# A minibinder against an alphaproteobacterial substrate binding domain

The target is a substrate binding domain-containing protein from Alphaproteobacteria, and the sequence used may be one domain of it. The binder is a 91-residue minibinder. Every structure and outcome here is computed by a structure prediction model, not measured, and real binding may differ.

Target sequence: MSASHPLEPSDMVATKLAENPRILCAAPDYIRRFRKPETIADLVSHPCIKLHGIDTWPFMRSKALERVRVDGPMSTSTVDAVRSAAIAGVGVAMMTYWDVYRDLDSGILERIQLSDAEPDNLNILAVFPSRKQMPPRLKALIDALRARHGSG

Starting binder sequence: MDSNLRFFLRIARAALREFGMESSVRRHKKTGDYALFAKDGDLLMVFPKDSEGNLVIVVLDEDQPKAKVPNGKELDVEDYEEINTKDYEEV

Co-folded model of the target and the binder:
Amino acid sequence: MSASHPLEPSDMVATKLAENPRILCAAPDYIRRFRKPETIADLVSHPCIKLHGIDTWPFMRSKALERVRVDGPMSTSTVDAVRSAAIAGVGVAMMTYWDVYRDLDSGILERIQLSDAEPDNLNILAVFPSRKQMPPRLKALIDALRARHGSG
Amino acid sequence: MDSNLRFFLRIARAALREFGMESSVRRHKKTGDYALFAKDGDLLMVFPKDSEGNLVIVVLDEDQPKAKVPNGKELDVEDYEEINTKDYEEV
């Protein structure tokens, strides 16, 4: 018998720390020239700025997940390049709120909200050992992670 | 670096400093994934993304430095290299 402890050190628990919102956005100039999409049907006719290897964008419509195929003149390898292209007015981007918060606040990017769907959010998860007697350092670390991001 | 990752790295490092433990952020040489190491070289946290893109913060037990992450990946601490502190502390 290799393990005689009440808890195995390799036992792991997962918990959700926070929502990680996805946002549709575009430059104000783009929106003035092309009017913002108001529905998923509108969105599929707009130039969408894509990351390489990601051809669909996830949406929640009527509480069901739907992956919508998007297309556009530009596909790029980095999130920073997607952000830069959106700011330049190339088209519509789907990005995480945390990556574009300052751009939204400053007005360099404008949030687009659809009437018939919302982007499906990402989550931020924590996975940690499950032990009856958790070392104080480990417990403090986990508690700090949970306490600092309570939005959900 | 992902803004969420920077946020949680700052929180984690601050919590560790309160316990008198210095830490450093390293980046996987091949995959580019980030990890948090204790000054003495112990791997403390890794930040993989799952198949849907969720950021997963894996907190590791000091007693298992070669612990397997939930996505089945086995970790080798020698595959990581330290990055500039300014890349994660100034945002």

The starting design meets the target through two main elements. The first is its opening helix. Binder Phe7 rests against target Trp98 and Arg148, while Phe8 sits among target Leu17, Ile124 and Leu145. Asn4 hydrogen-bonds to target Asn20, and Ile11, Leu16 and Phe19 continue the contact toward target Ala144, Leu145, Pro136 and Arg137. The second is a binder strand, residues 54 to 59, which pairs through its backbone with target residues 123 to 127. Beyond it, binder Asp61 and Glu62 form salt bridges with target Arg131 and Arg137.

Each design below is compared with the parent, meaning the best design so far. At first that is the starting design.

1. The first edit is Ser3 to Met, near the start of the binder's first helix. The serine side chain hydrogen-bonds to the backbone of target Trp98. The edit is predicted to leave binding about the same, so the parent stays. Met3 only grazes Trp98, and binder Glu62 picks up a contact with target Pro135. The methionine cannot replace the lost hydrogen bond, but that bond seems to count for little in this context.

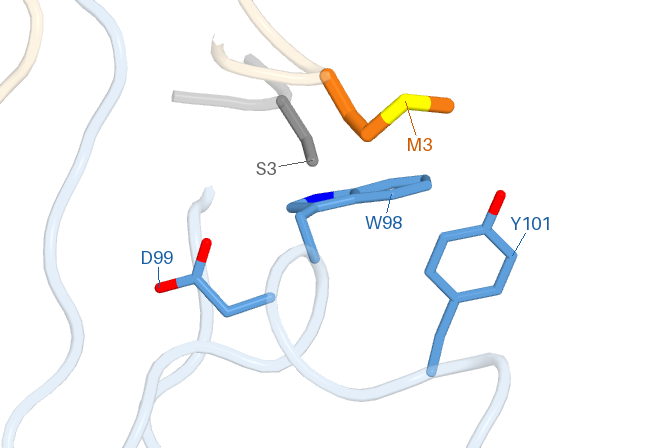
Binder Ser3 to Met, with the old side chain in gray, the new one in orange, and target Trp98, Asp99 and Tyr101 in blue. The close-ups each come from a single predicted structure, whose polar contacts are dashed; only those that persist from model to model count as bonds in the text.

2. Two edits come together here: Asp61 to Glu, in the loop after the pairing strand, and Pro70 to Ile, in a later strand. Asp61 forms a salt bridge with target Arg131, and Pro70 touches target Val127. Predicted binding is essentially unchanged, and the parent is kept. Glu61 holds the salt bridge and also lies against target Pro129 and Arg131, while Ile70 has no lasting contact with the target. The negative charge facing Arg131 is preserved, which probably helps the pair to be tolerated.

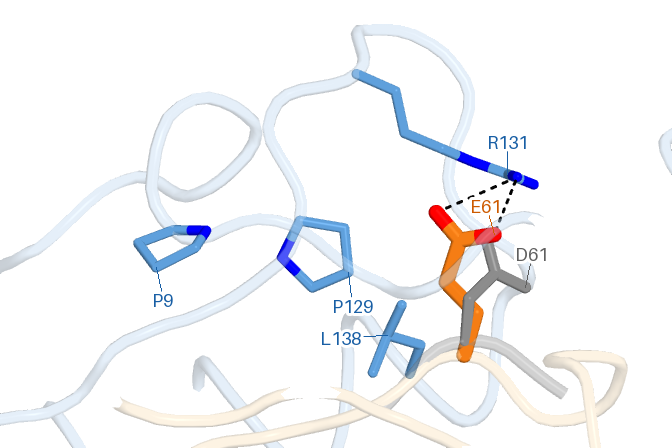
Binder Asp61 to Glu, shown with target Pro9, Pro129, Arg131 and Leu138.

3. Asp61 to Glu is now made alone, in the same parent, where the aspartate pairs with target Arg131. The model expects no real change in binding, and the edit is not carried forward. Glu61 again keeps the salt bridge and reaches Pro129. Either acid appears to serve opposite this arginine, and the extra contact made by the longer side chain brings no visible gain.

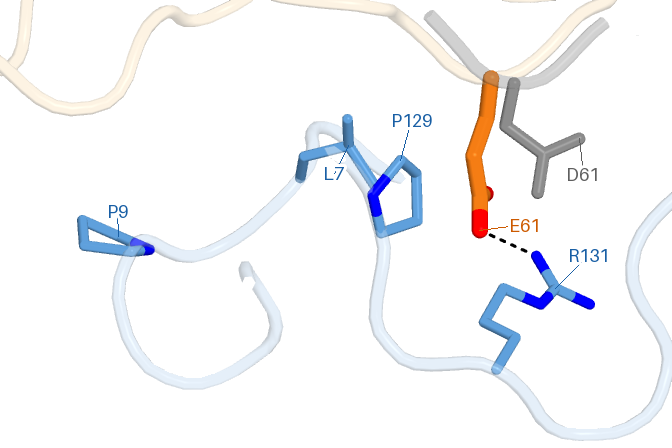
Binder Asp61 to Glu as a single edit, shown with target Leu7, Pro9, Pro129 and Arg131.

4. The edit is Phe7 to Met, on the first helix, where the phenylalanine lies against target Trp98 and Arg148. This is predicted to impair binding severely, and the parent stays. Met7 still meets Trp98 and now touches target Tyr101, but the whole binder settles differently. Binder Asn4 loses its contact with Trp98, and Phe19 loses Arg137, although Leu44 gains Arg137. A likely reason is that methionine lacks the flat aromatic ring that suits a neighbor like tryptophan.

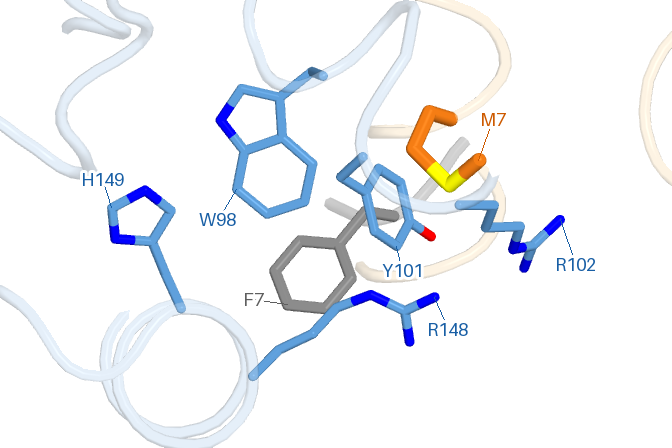
Binder Phe7 to Met, shown with target Trp98, Tyr101, Arg102, Arg148 and His149.

5. Asn54 to Gly falls at the start of the pairing strand. The asparagine side chain hydrogen-bonds to the backbone of target Asn123 and rests against that residue. Binding is predicted to be much weaker, and the parent is unchanged. Gly54 merely brushes target Leu122. Next to it, binder Leu55 loses its backbone pairing with Asn123, and Val56 loses target Leu125. Binder Asp61 and Pro70 gain contacts with target Arg131 and His5. Glycine has no side chain to make the hydrogen bond and is more flexible, which probably loosens this end of the strand.

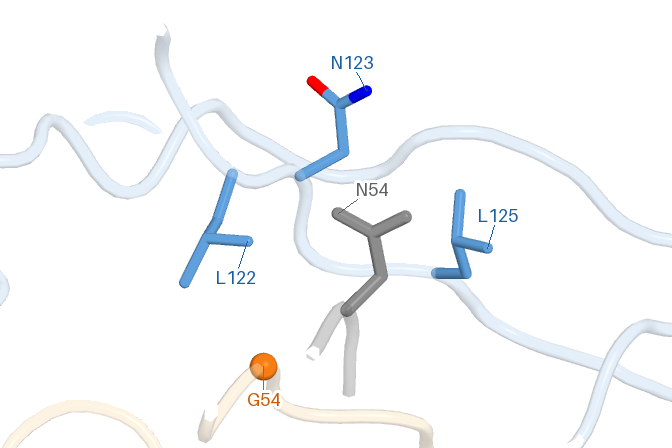
Binder Asn54 to Gly, shown with target Leu122, Asn123 and Leu125.

6. Ala15 to Leu is on the first helix, where the small alanine just reaches target Ala144. The edit is predicted to impair binding, and it is dropped. Leu15 makes more contacts of its own, with target Leu141, Ala144, Leu145 and Arg148, yet the binder shifts. Phe8 loses Leu17, Ile11 loses Ala144, and Phe19 loses Pro136. The larger side chain is probably too bulky here, gaining local contact at its neighbors' expense.

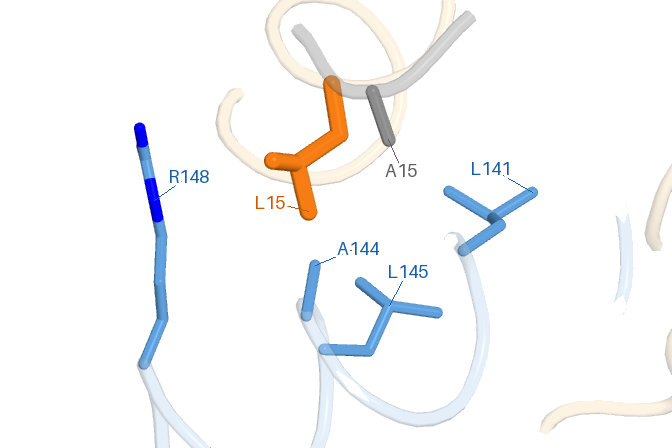
Binder Ala15 to Leu, shown with target Leu141, Ala144, Leu145 and Arg148.

7. This design combines Phe8 to Ile, on the first helix, with Gln64 to Asn, in a loop. Phe8 touches target Leu17, Ile124 and Leu145; Gln64 rests against target Pro9 and Ser10. Together they are predicted to impair binding, so the parent remains. Ile8 keeps only Ile124, Asn64 has no lasting contact, and the binder shifts. Asp2, Ala15 and Met45 find new contacts with Val79, Ala140 and Arg137 of the target, while Met21 loses Arg137. Both new side chains are smaller and reach less of the target, but this design cannot divide the blame between them.

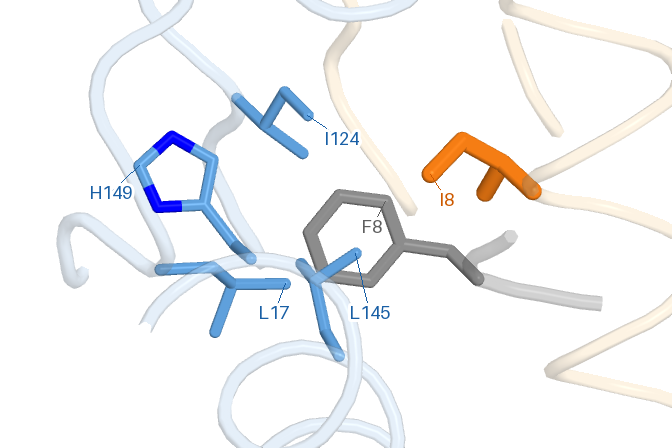
Binder Phe8 to Ile, shown with target Leu17, Ile124, Leu145 and His149.

8. Ile11 to Leu and Leu16 to Ile are made together, both on the first helix. Ile11 lies against target Ala144, Leu145 and Arg148, and Leu16 against target Arg137. The pair is predicted to make no appreciable difference, and neither edit is kept. Leu11 holds all three contacts, Ile16 trades Arg137 for target Leu141, and binder Val56 loses Leu125. The swaps preserve both size and greasiness, which fits the flat result.

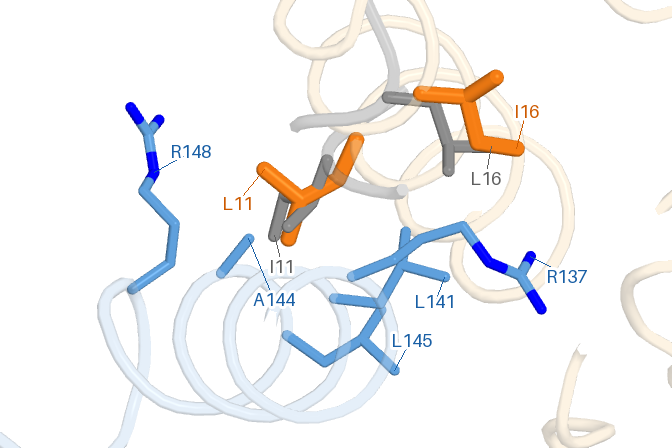
Binder Ile11 to Leu and Leu16 to Ile, shown with target Arg137, Leu141, Ala144, Leu145 and Arg148.

9. Phe8 to Tyr returns to the first helix, where the phenylalanine sits among target Leu17, Ile124 and Leu145. The edit is predicted to improve binding, and this design becomes the parent. Tyr8 touches the same three residues, so the listed contacts do not explain the gain. The ring is retained and a hydroxyl is added; perhaps a little polarity is welcome at the edge of this greasy patch.

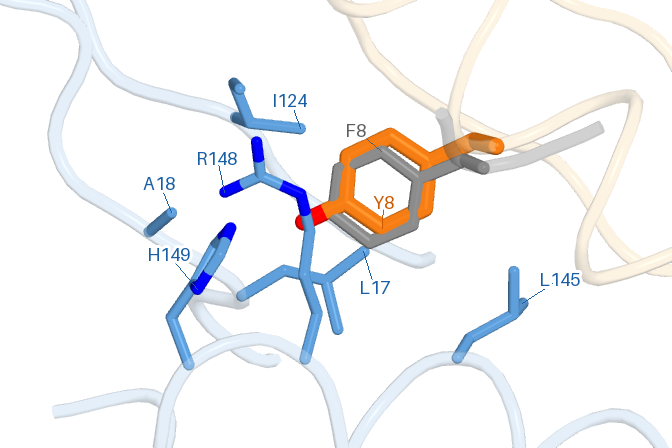
Binder Phe8 to Tyr, shown with target Leu17, Ala18, Ile124, Leu145, Arg148 and His149.

10. With Tyr8 in place, two more first-helix edits are made: Asn4 to Asp and Ala15 to Val. Asn4 hydrogen-bonds to target Asn20 and rests against Trp98 and Ile124, while Ala15 touches target Leu141. Together they are predicted to improve binding, and both are carried forward into a new parent. Asp4 keeps all its partner's contacts, and Val15 adds target Ala140. Binder Ser3, Phe7 and Tyr8 all gain contact with Trp98. Valine's modest extra bulk may help, but the two edits are not separated, so neither can claim the gain.

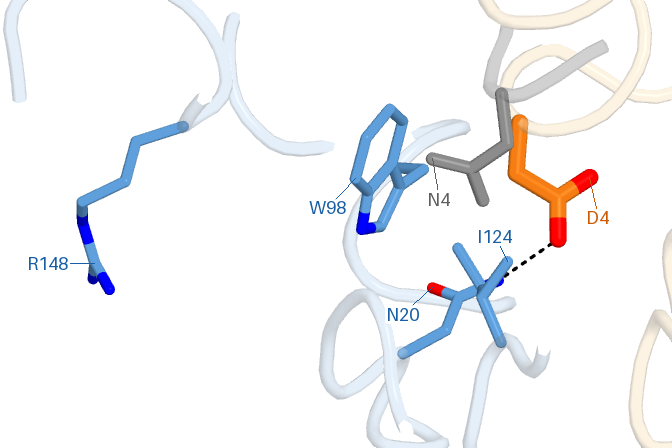
Binder Asn4 to Asp, shown with target Asn20, Trp98, Ile124 and Arg148.

11. Two positions are reversed at once: Tyr8 to Phe and Val15 to Ala. In the parent, Tyr8 touches target Leu17, Trp98, Ile124 and Leu145, and Val15 touches Ala140 and Leu141. Predicted binding gets worse, and the parent stands. Phe8 loses Leu17, Ala15 loses Leu141, and binder Ser3 gives up its contact with Trp98 and its hydrogen bond to target Asp99. Less polarity at one site and less bulk at the other could both contribute.

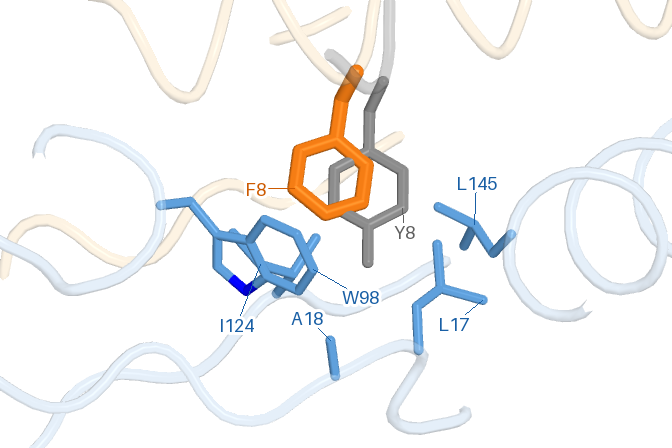
Binder Tyr8 to Phe, shown with target Leu17, Ala18, Trp98, Ile124 and Leu145.

12. Tyr8 to Ala is paired with Leu75 to Lys, the latter in a loop where the leucine rests against target Ala14 and Leu125. Tyr8 has the same four contacts as before. The model expects a large loss of binding, and the parent is kept. Neither new residue has a lasting contact. Binder Asp4 loses Ile124 and Phe7 loses His149, though Ile11 gains Leu145 and Arg148, and Val56 gains Val127. Removing a large ring and placing a charge by greasy residues are both plausible causes, and they cannot be told apart here.

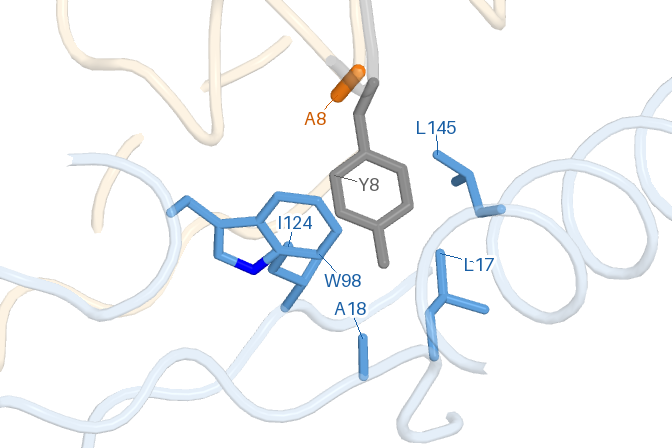
Binder Tyr8 to Ala, shown with target Leu17, Ala18, Trp98, Ile124 and Leu145.

13. Leu75 to Ile is a single edit in that same loop, where the leucine meets target Ala14 and Leu125. Binding is predicted to hold steady, and the parent does not change. Ile75 keeps no lasting contact with the target, so the leucine's contacts seem to add little. This says nothing certain about a charged residue in the same place.

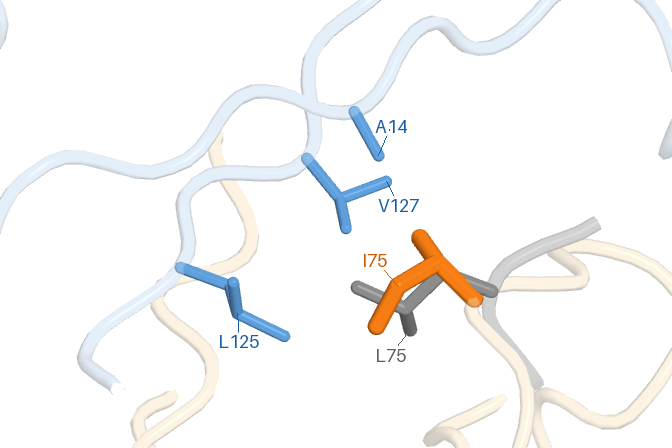
Binder Leu75 to Ile, shown with target Ala14, Leu125 and Val127.

14. Glu52 to Arg lies in the loop before the pairing strand. The glutamate's backbone hydrogen-bonds to target Arg22. The outcome is a predicted tie, and the edit is not carried forward. Arg52 keeps the backbone bond and adds a salt bridge with target Asp120, while binder Asn54 and Pro70 gain Leu125 and Val127. The opposite charges attract, but pulling them out of water has a cost, which may cancel the benefit.

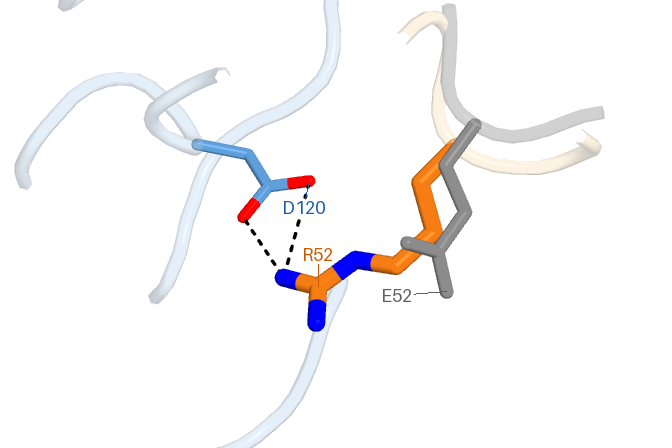
Binder Glu52 to Arg, shown with target Asp120.

15. Tyr8 to Phe is now made alone, with Val15 left in place. The tyrosine touches target Leu17, Trp98, Ile124 and Leu145. This edit is predicted to impair binding severely, and the parent stays. Phe8 loses Leu17, and Ser3 again loses Trp98 and its hydrogen bond to Asp99. Asp4 loses Ile124 but gains hydrogen bonds to target Thr96 and Asp99, and Asp2 gains Val79. Only the hydroxyl has been removed, so its polarity probably matters here. Why the drop is larger than when Val15 was also changed is not clear from the contacts.

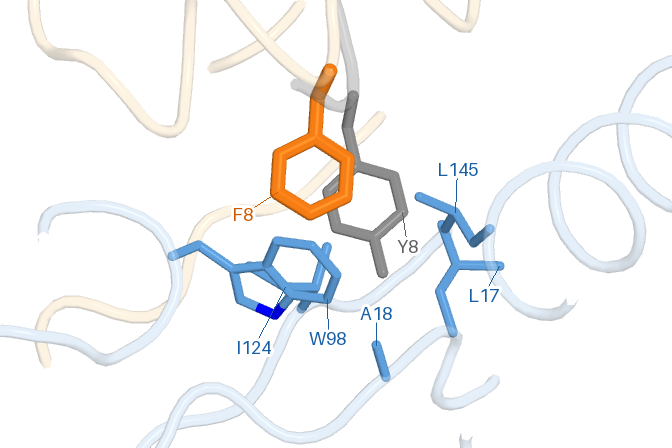
Binder Tyr8 to Phe as a single edit, shown with target Leu17, Ala18, Trp98, Ile124 and Leu145.

16. Glu62 to Gln is in the loop after the pairing strand, where the glutamate lies against target Arg137 and forms a salt bridge with it. Predicted binding barely moves, and the parent is retained. Gln62 hydrogen-bonds to Arg137 instead. A polar side chain appears to be enough at this spot, with or without the charge.

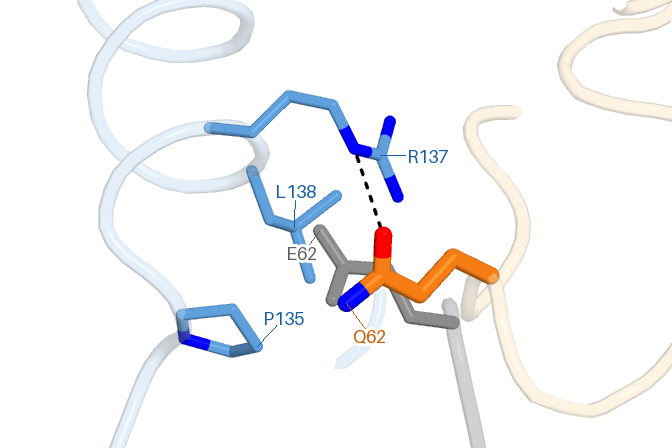
Binder Glu62 to Gln, shown with target Pro135, Arg137 and Leu138.

17. Asp4 to Phe is on the first helix, where the aspartate hydrogen-bonds to target Asn20 and rests against Trp98 and Ile124. The edit is predicted to impair binding, and it is not kept. Phe4 touches all three residues but cannot make the side-chain hydrogen bond. Binder Ser3 loses its contact with Trp98 and its hydrogen bonds to Asp99, while Val56 gains Val127. The likely reason is that a large greasy ring is a poor substitute for a small polar group beside Asn20.

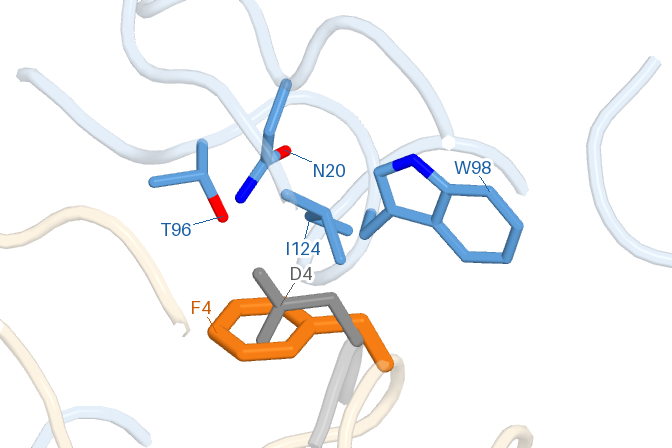
Binder Asp4 to Phe, shown with target Asn20, Thr96, Trp98 and Ile124.

The best design overall is therefore the one from the tenth paragraph, which differs from the start by Asn4 to Asp, Phe8 to Tyr and Ala15 to Val. Its predicted binding is far better than that of the starting design, and its modelled interface is a confident one.

Final binder sequence: MDSDLRFYLRIARAVLREFGMESSVRRHKKTGDYALFAKDGDLLMVFPKDSEGNLVIVVLDEDQPKAKVPNGKELDVEDYEEINTKDYEEV

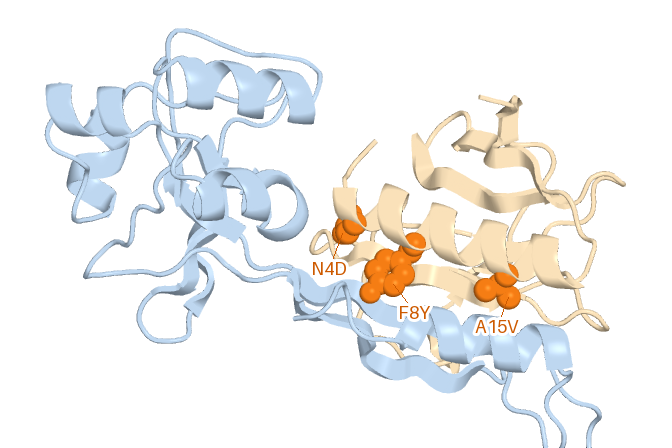
The whole final complex, with the target in pale blue, the binder in pale orange, and the side chains that differ from the start as orange spheres.

What the predictions favor is a first helix that places aromatic rings against the target's greasy surface. Binder position 8 carries the clearest lesson: tyrosine beats phenylalanine in both directions of the swap, and the designs with isoleucine or alanine there also fare worse, though each of those includes a second edit. Position 7, beside target Trp98, wants its phenylalanine rather than methionine. Position 4 favors a small polar side chain that can bond to target Asn20, not a bulky ring; whether aspartate truly beats asparagine remains open. Position 15 has limited room. Leucine is too much in the starting design, while valine belongs to a successful pair but is never tested alone.

The second requirement is the strand that pairs with target residues 123 to 127. Its first residue, Asn54, should keep a side chain able to bond to the target backbone, and glycine is best avoided there.

Elsewhere the target looks more forgiving. Either acid suits position 61 opposite Arg131, glutamate or glutamine works at position 62 near Arg137, and leucine and isoleucine are interchangeable at position 75 and, when swapped together, at positions 11 and 16. Extra contacts at such sites, including a new salt bridge from position 52, bring no predicted gain. The broader caution is that a side chain making more contacts of its own can still weaken the predicted interface if it disturbs its neighbors.